# Edits to a helical minibinder against a VapC45 PIN-like domain

A helical lysine stands out at this site on the VapC45 PIN-like domain-containing protein from Cyanophyceae, its positive charge set among leucines and alanines. An 88-residue minibinder was edited against this surface. Binding was never measured, and every structure and outcome below came from computational prediction.

Target: MGFNHIYFIDRALGKSVGEALQKLGVKVEFHHQHFAPDSPDIEWLPIVSQREWIVLTKDKNIGRNLLEIKAIASSNAKVFTLVSGNLNTAQMINIFVRVIQKIDNFSTNNQAPFIAKIYKDATVKLWKNHNQLNQL

Starting binder: QSARSLFREIVRVMRRLAKIATEREMERLGRKIGRSTAEIVEEFLKESKKVKSGKRYKRLARAYIRLLLADILRIARNAERRLKRARQ

Here is the predicted structure of the unmutated complex.
Amino acid sequence: MGFNHIYFIDRALGKSVGEALQKLGVKVEFHHQHFAPDSPDIEWLPIVSQREWIVLTKDKNIGRNLLEIKAIASSNAKVFTLVSGNLNTAQMINIFVRVIQKIDNFSTNNQAPFIAKIYKDATVKLWKNHNQLNQL
Amino acid sequence: QSARSLFREIVRVMRRLAKIATEREMERLGRKIGRSTAEIVEEFLKESKKVKSGKRYKRLARAYIRLLLADILRIARNAERRLKRARQ
């Protein structure tokens, strides 16, 4: 019932999601505590990954931005992105609270780098595994 | 991992590749590295236009240089892995 990983809350996801996870006993680190608001992903991804923090974010157009995918791959990062349309903060909190144990298990069982998608129904699906990311 | 460390690792991998790769395989590797470099430089130029302070510009440049070196290393390691598997 415990959590084995530290989760880095990207600014796009908002503080309220991270705070809700903290109430469940999840260890979190917030983008705003470590980086300027205009810090691009390529600056902080290698830092976060070196610290072994797992990235939680939302609405990354990862399939449409090859450079963002390359940044994840070359940083050896573990990234979960919420595939959302127009979700409000309460809806995002509900999803992450429901899914966090699956995310923690997934992170233990899957080799970096990877990109996984979180859906509105609290399912987690691998999108690109370490082989796919290393072969870009 | 620092840019200096990444560069040293690239040199080591490239020296190993030079010993085992054919001329055609090295050409293929070069084209892959060239494409990655073009993509990363183009994005840097685009993003650098949004930056108004010299201090922030230098930080951005360092981040993109690190990304380039890291991607070159990844490409080179993948090439080495493929060539070693082909020899089994």

In the starting model, the binder's S36 and E39 (helix 2) and D71 (helix 3) made polar contacts with that lysine, target K70. Helix 3 also ran past target I42, L67 and A71 toward the target's C-terminus. Each mutant was compared with the baseline, the best design up to that point, which was initially the starting binder.

## E39->D + I40->L + R59->K

On binder helix 2, E39 formed a salt bridge with target K70 and I40 grazed target L67. On helix 3, R59 lay against target E43 and paired with its charge. The predicted effect on binding, judged against the baseline, was a large reduction. No reliable pose emerged. Shorter charged side chains may have fallen short of their partners, but no edit was isolated.

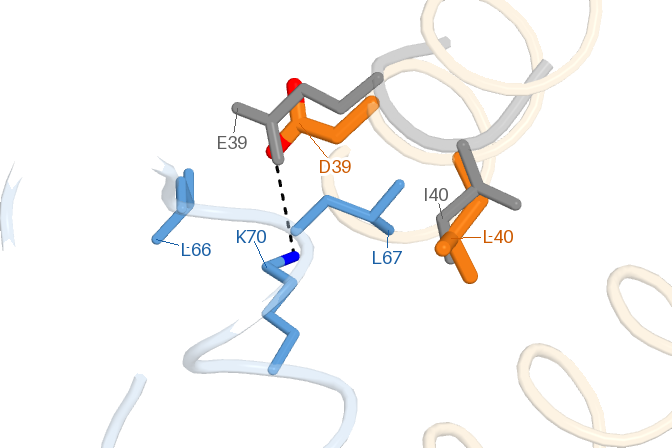
Binder E39->D + I40->L near target L66, L67 and K70, with old side chains gray, new ones orange and target residues blue. Throughout, dashed lines are the polar contacts of just the one model drawn; the description keeps to bonds found in a majority of the models.

## K32->D + L60->F + D71->K

Binder K32 brushed target Q135 and L136, L60 brushed target P40, and D71 was salt-bridged to target K70. For this mutant, the modelled association was strongly disfavored relative to the baseline, and its placement was uncertain. A lysine facing target K70 would be repelled, though the other edits may also have mattered.

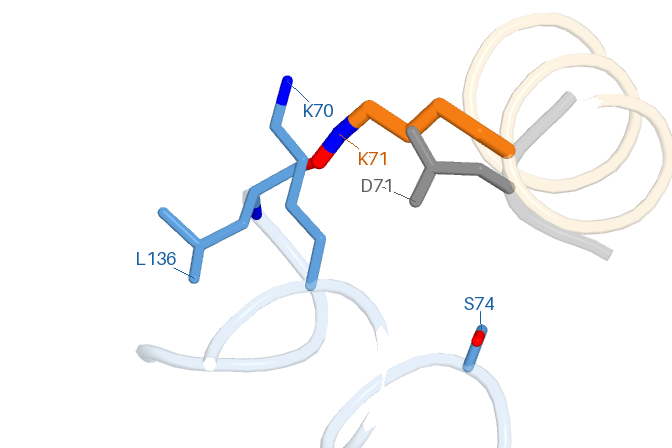
Binder D71->K with target K70, S74 and L136.

## A70->E

Binder A70, on helix 3, rested against target S74. Predicted binding strength seemed lower than for the baseline. The complex could not be modelled with confidence; glutamate was perhaps too large or too charged for this close approach.

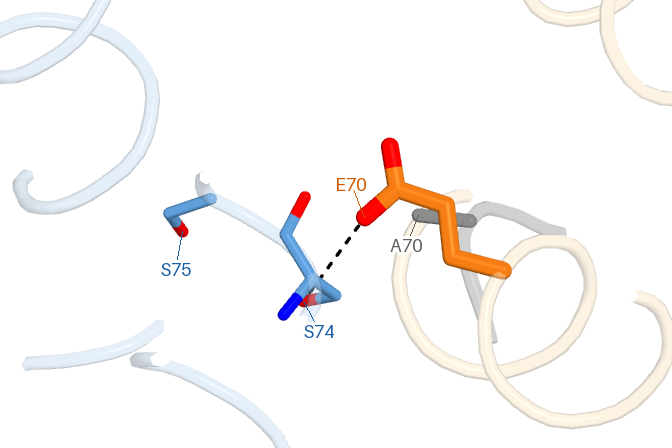
Binder A70->E beside target S74 and S75.

## N78->L

Binder N78, late in helix 3, touched target N134 and hydrogen-bonded to its backbone. The computed effect on binding was neutral. Leucine lay against target Q135 instead, suggesting that the hydrogen bond was replaceable.

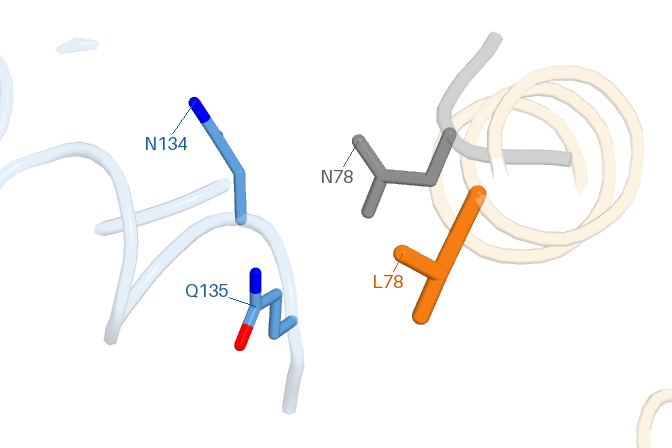
Binder N78->L near target N134 and Q135.

## I40->V

Binder I40 made only glancing contact with target L67. With valine, the predicted association was on par with the baseline. That light touch persisted, so the missing methyl group probably mattered little. Elsewhere, binder D71 settled against target K70, and binder N78 lost its packing with target N134.

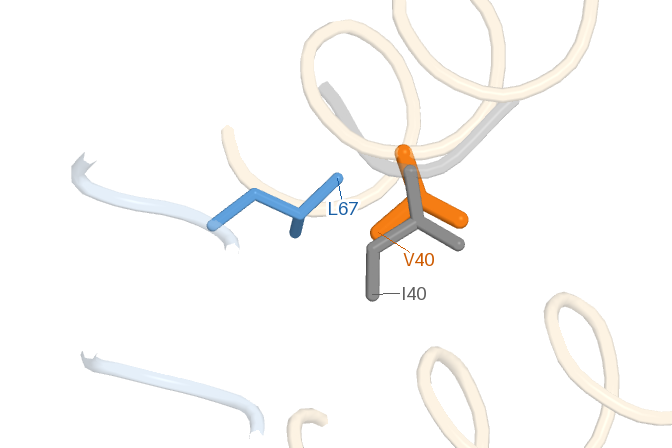
Binder I40->V next to target L67.

## R74->L

Binder R74, on helix 3, touched target N134 and hydrogen-bonded to its backbone, but sat near the like charge of target K70. Modelled binding strength seemed level with the baseline. Leucine still contacted target N134, and relief from repulsion may have offset the lost hydrogen bond.

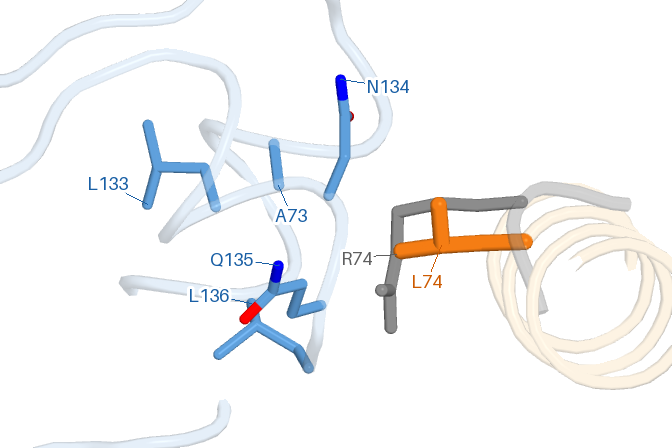
Binder R74->L with target A73 and L133 through L136.

## A63->F

Binder A63, midway along helix 3, lay against target I42 and E43. The predicted effect of phenylalanine on binding was a reduction. No dependable pose was found, possibly because the rigid ring did not fit the space.

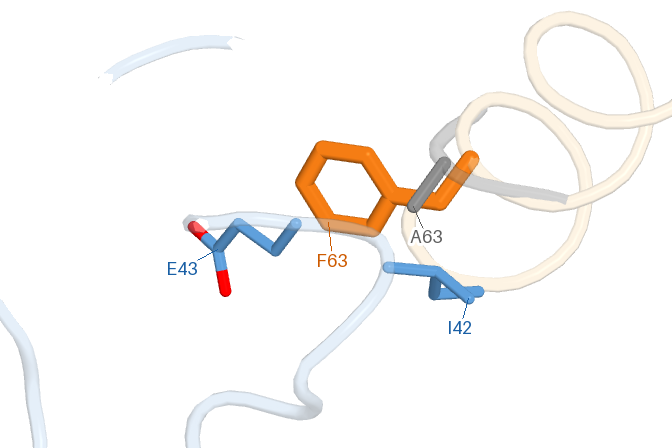
Binder A63->F facing target I42 and E43.

## A63->Y

Tyrosine replaced the same binder alanine opposite target I42 and E43. The computed association was disfavored relative to the baseline. The pose was again unresolved, consistent with a ring being too bulky whether or not it carried a hydroxyl.

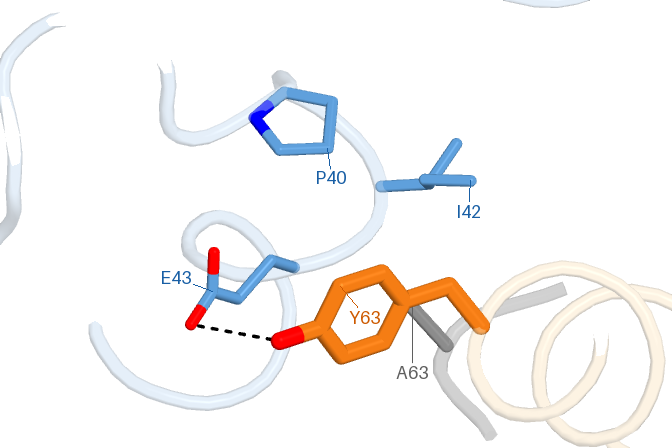
Binder A63->Y facing target P40, I42 and E43.

## A63->I

Binder A63, in contact with target I42 and E43, was changed to isoleucine. Predicted binding strength seemed much higher than for the baseline. I63 kept both neighbors and reached target P40, so a branched aliphatic side chain apparently filled space that alanine left empty and rings overfilled.

Binder E39 also came to lie against target L66 and K70, and binder K32 hydrogen-bonded to the backbone of target Q135. Binder R56 lost its salt bridge to target D38, and binder N78 its backbone hydrogen bond to target N134. This mutant became the baseline.

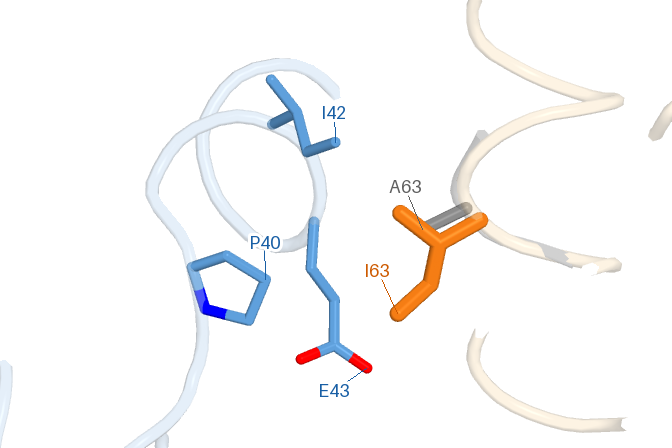
Binder A63->I facing target P40, I42 and E43.

## S5->E + G34->A + N78->V

Binder S5 (helix 1) and G34 (helix 2) had no lasting target contact, while N78 touched target N134. The predicted effect on binding was neutral. E5 and A34 stayed off the interface and V78 kept the asparagine's contact, which may explain the tolerance, although binder K32 lost its hydrogen bond to target Q135.

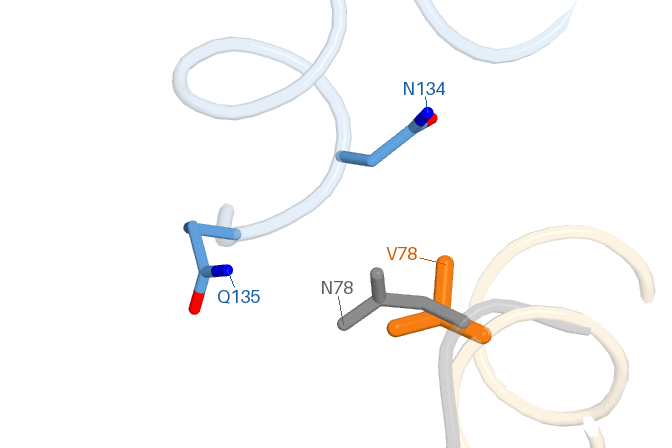
Binder N78->V near target N134 and Q135.

## E43->L

Binder E43, on helix 2, lay against target L67. For the leucine mutant, the modelled association was strongly disfavored relative to the baseline. L43 still touched target L67, and binder D71 gained a hydrogen bond to target S74. However, binder S36 lost its hydrogen bond to target K70, and binder E39 its packing with target L66 and K70. The glutamate may have helped position helix 2, though its own contact did not reveal how.

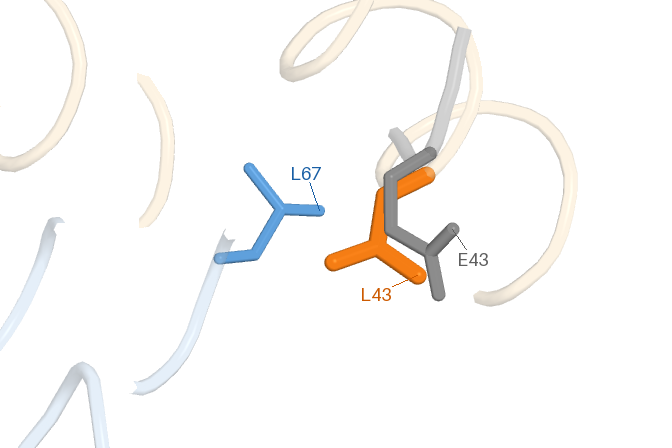
Binder E43->L against target L67.

## I65->L

Binder I65, on helix 3, had no steady contact with the target. Expected binding strength seemed level with the baseline. Leucine likewise stayed clear, as might be anticipated for a conservative change off the interface. Binder R74 gained contact with target L136, while binder E39 packed less against target K70.

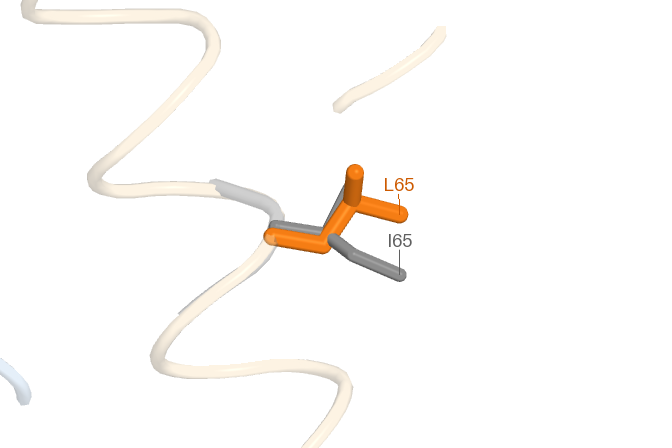
Binder I65->L, with no target residue close enough to draw.

## E43->K + D71->E + N78->F

Binder E43 touched target L67, D71 lay against target K70 in a salt bridge, and N78 touched target N134. The computed effect on binding was a large reduction, with no trustworthy pose. Losing binder E43 was a plausible cause given the leucine result, but the longer acid or the ring could have contributed.

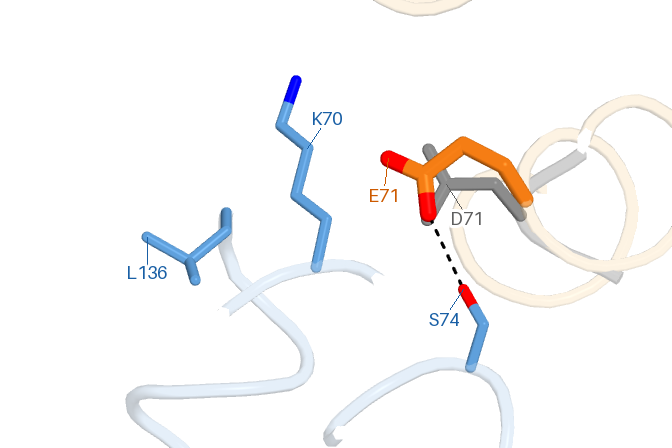
Binder D71->E with target K70, S74 and L136.

## L67->K

Binder L67, on helix 3, nestled among target I42, L67 and A71. With lysine, the predicted association was strongly disfavored relative to the baseline. The model could not place the binder reliably, probably because a charge was forced into a nonpolar patch beside target K70.

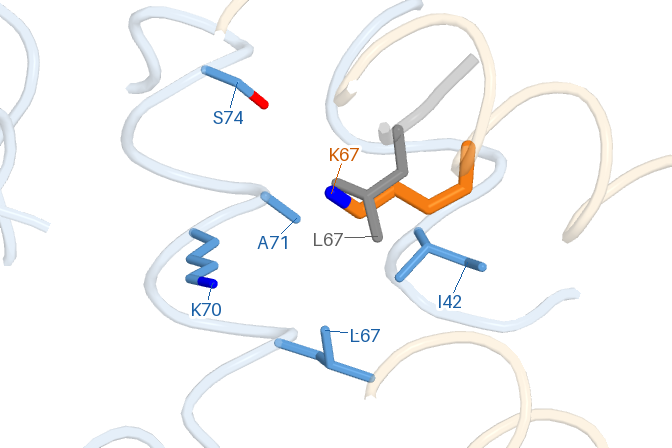
Binder L67->K among target I42, L67, K70, A71 and S74.

## K58->R + R66->H + N78->V

On binder helix 3, K58 had no lasting target contact, R66 rested on target P46, and N78 touched target N134. Modelled binding strength seemed higher than for the baseline. R58 stayed off the interface, H66 kept target P46, and V78 touched both target N134 and L136. Binder L67 gained contact with target K70, while binder K32 and R74 lost backbone hydrogen bonds to the target's C-terminal residues.

A histidine ring may suit proline, and valine may suit leucine. No edit could be credited alone, however, and N78->V had appeared earlier in a neutral combination. All three edits entered the baseline.

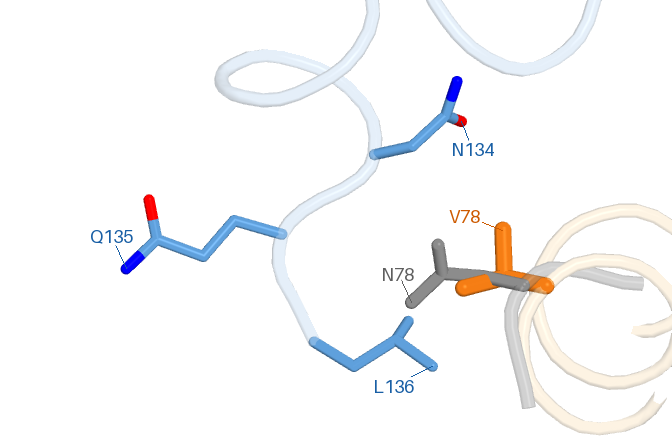
Binder N78->V with target N134, Q135 and L136.

## S48->A

Binder S48, on helix 2, made no consistent target contact. The predicted effect on binding was neutral. Alanine made none either, so the position probably had little bearing on the interface.

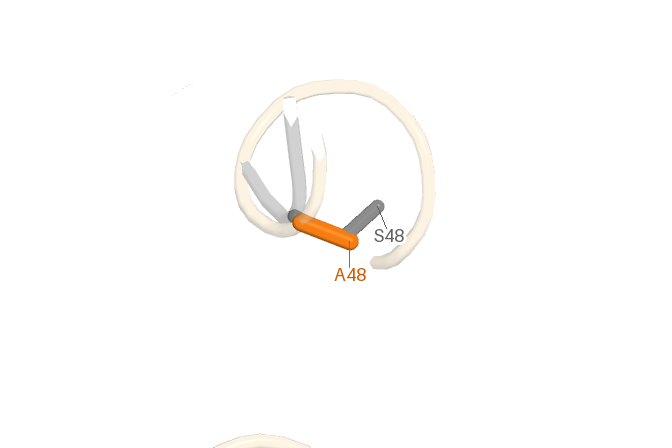
Binder S48->A, with no target residue near enough to draw.

## E43->K + R74->Q + R82->K

Binder E43 touched target L67, R74 lay on target A73 and S74 near the like-charged K70, and R82 skimmed target N134 through L136. The computed association was strongly disfavored relative to the baseline. K43 retained target L67, Q74 touched target S74 and hydrogen-bonded to target N134, and K82 grazed target Q135. Binder L67 lost contact with target K70. Because an earlier baseline had tolerated leucine at binder position 74 but not at 43, the charge reversal was the likeliest cause, though it was not isolated.

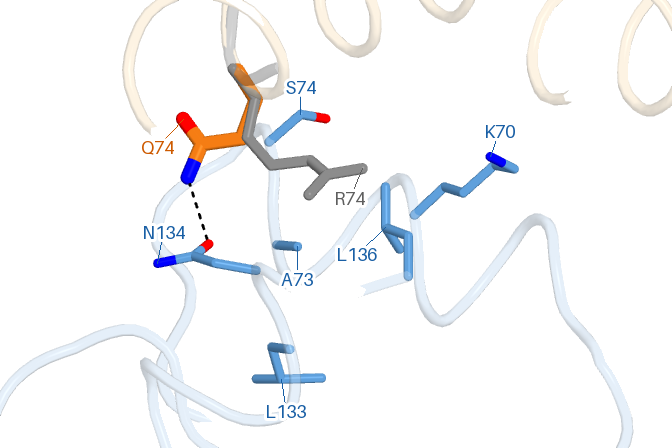
Binder R74->Q with target K70, A73, S74, L133, N134 and L136.

## Y64->R + D71->E + I75->H

On binder helix 3, Y64 covered target I42 and L67, D71 packed and paired with target K70, and I75 touched target L136. Predicted binding strength seemed far lower than for the baseline, and no credible pose was obtained. Polar groups on nonpolar surfaces, or a lengthened acid that disturbed the salt bridge, could each have been responsible.

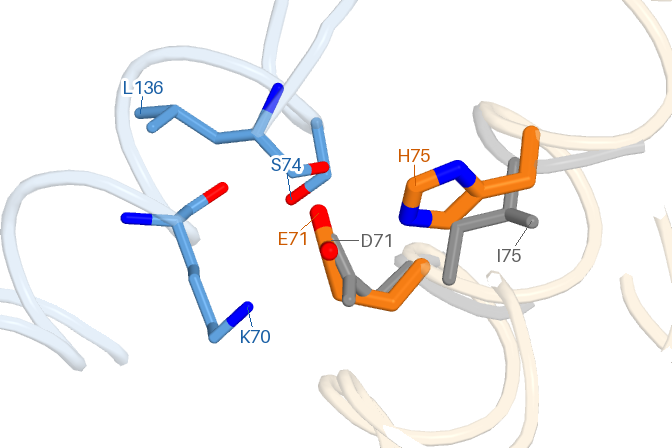
Binder D71->E + I75->H near target K70, S74 and L136.

## The resulting design

The best design carried K58->R + A63->I + R66->H + N78->V. It was predicted to bind far better than the starting binder, with a confidently modelled interface.

Final binder: QSARSLFREIVRVMRRLAKIATEREMERLGRKIGRSTAEIVEEFLKESKKVKSGKRYRRLARIYIHLLLADILRIARVAERRLKRARQ

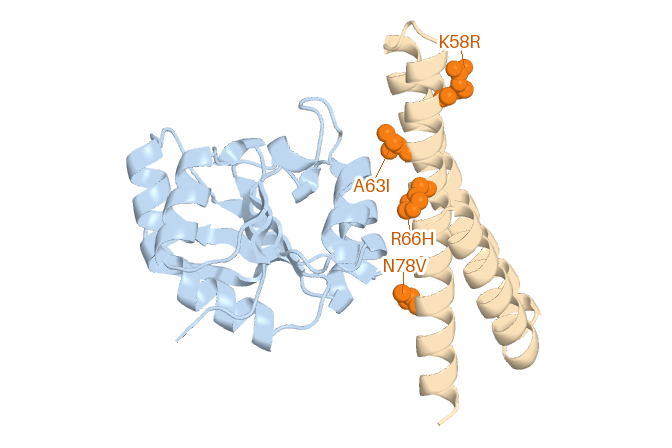
The final complex, with the target pale blue, the binder pale orange and side chains that differ from the start as orange spheres.

## What the predictions favored

The predictions favored a nonpolar core on binder helix 3: isoleucine at 63 against target P40, I42 and E43, and leucine at 67 against target I42, L67 and A71, with Y64 alongside. Around it, binder S36, E39 and D71 engaged target K70, while binder R56 and R59 paired with target D38 and E43. These polar contacts were never tested singly, but every combination altering binder E39, R59 or D71 fared far worse.

Glutamate was preferred at binder position 43, and alanine over glutamate at 70. Binder H66 on target P46, and I75 and V78 on target L136, completed the favored surface, while positions 74 and 78 tolerated leucine. The clearest things to avoid in the binder were aromatic rings at 63, a positive charge at 67, a larger acidic residue at 70, and loss of the glutamate at 43.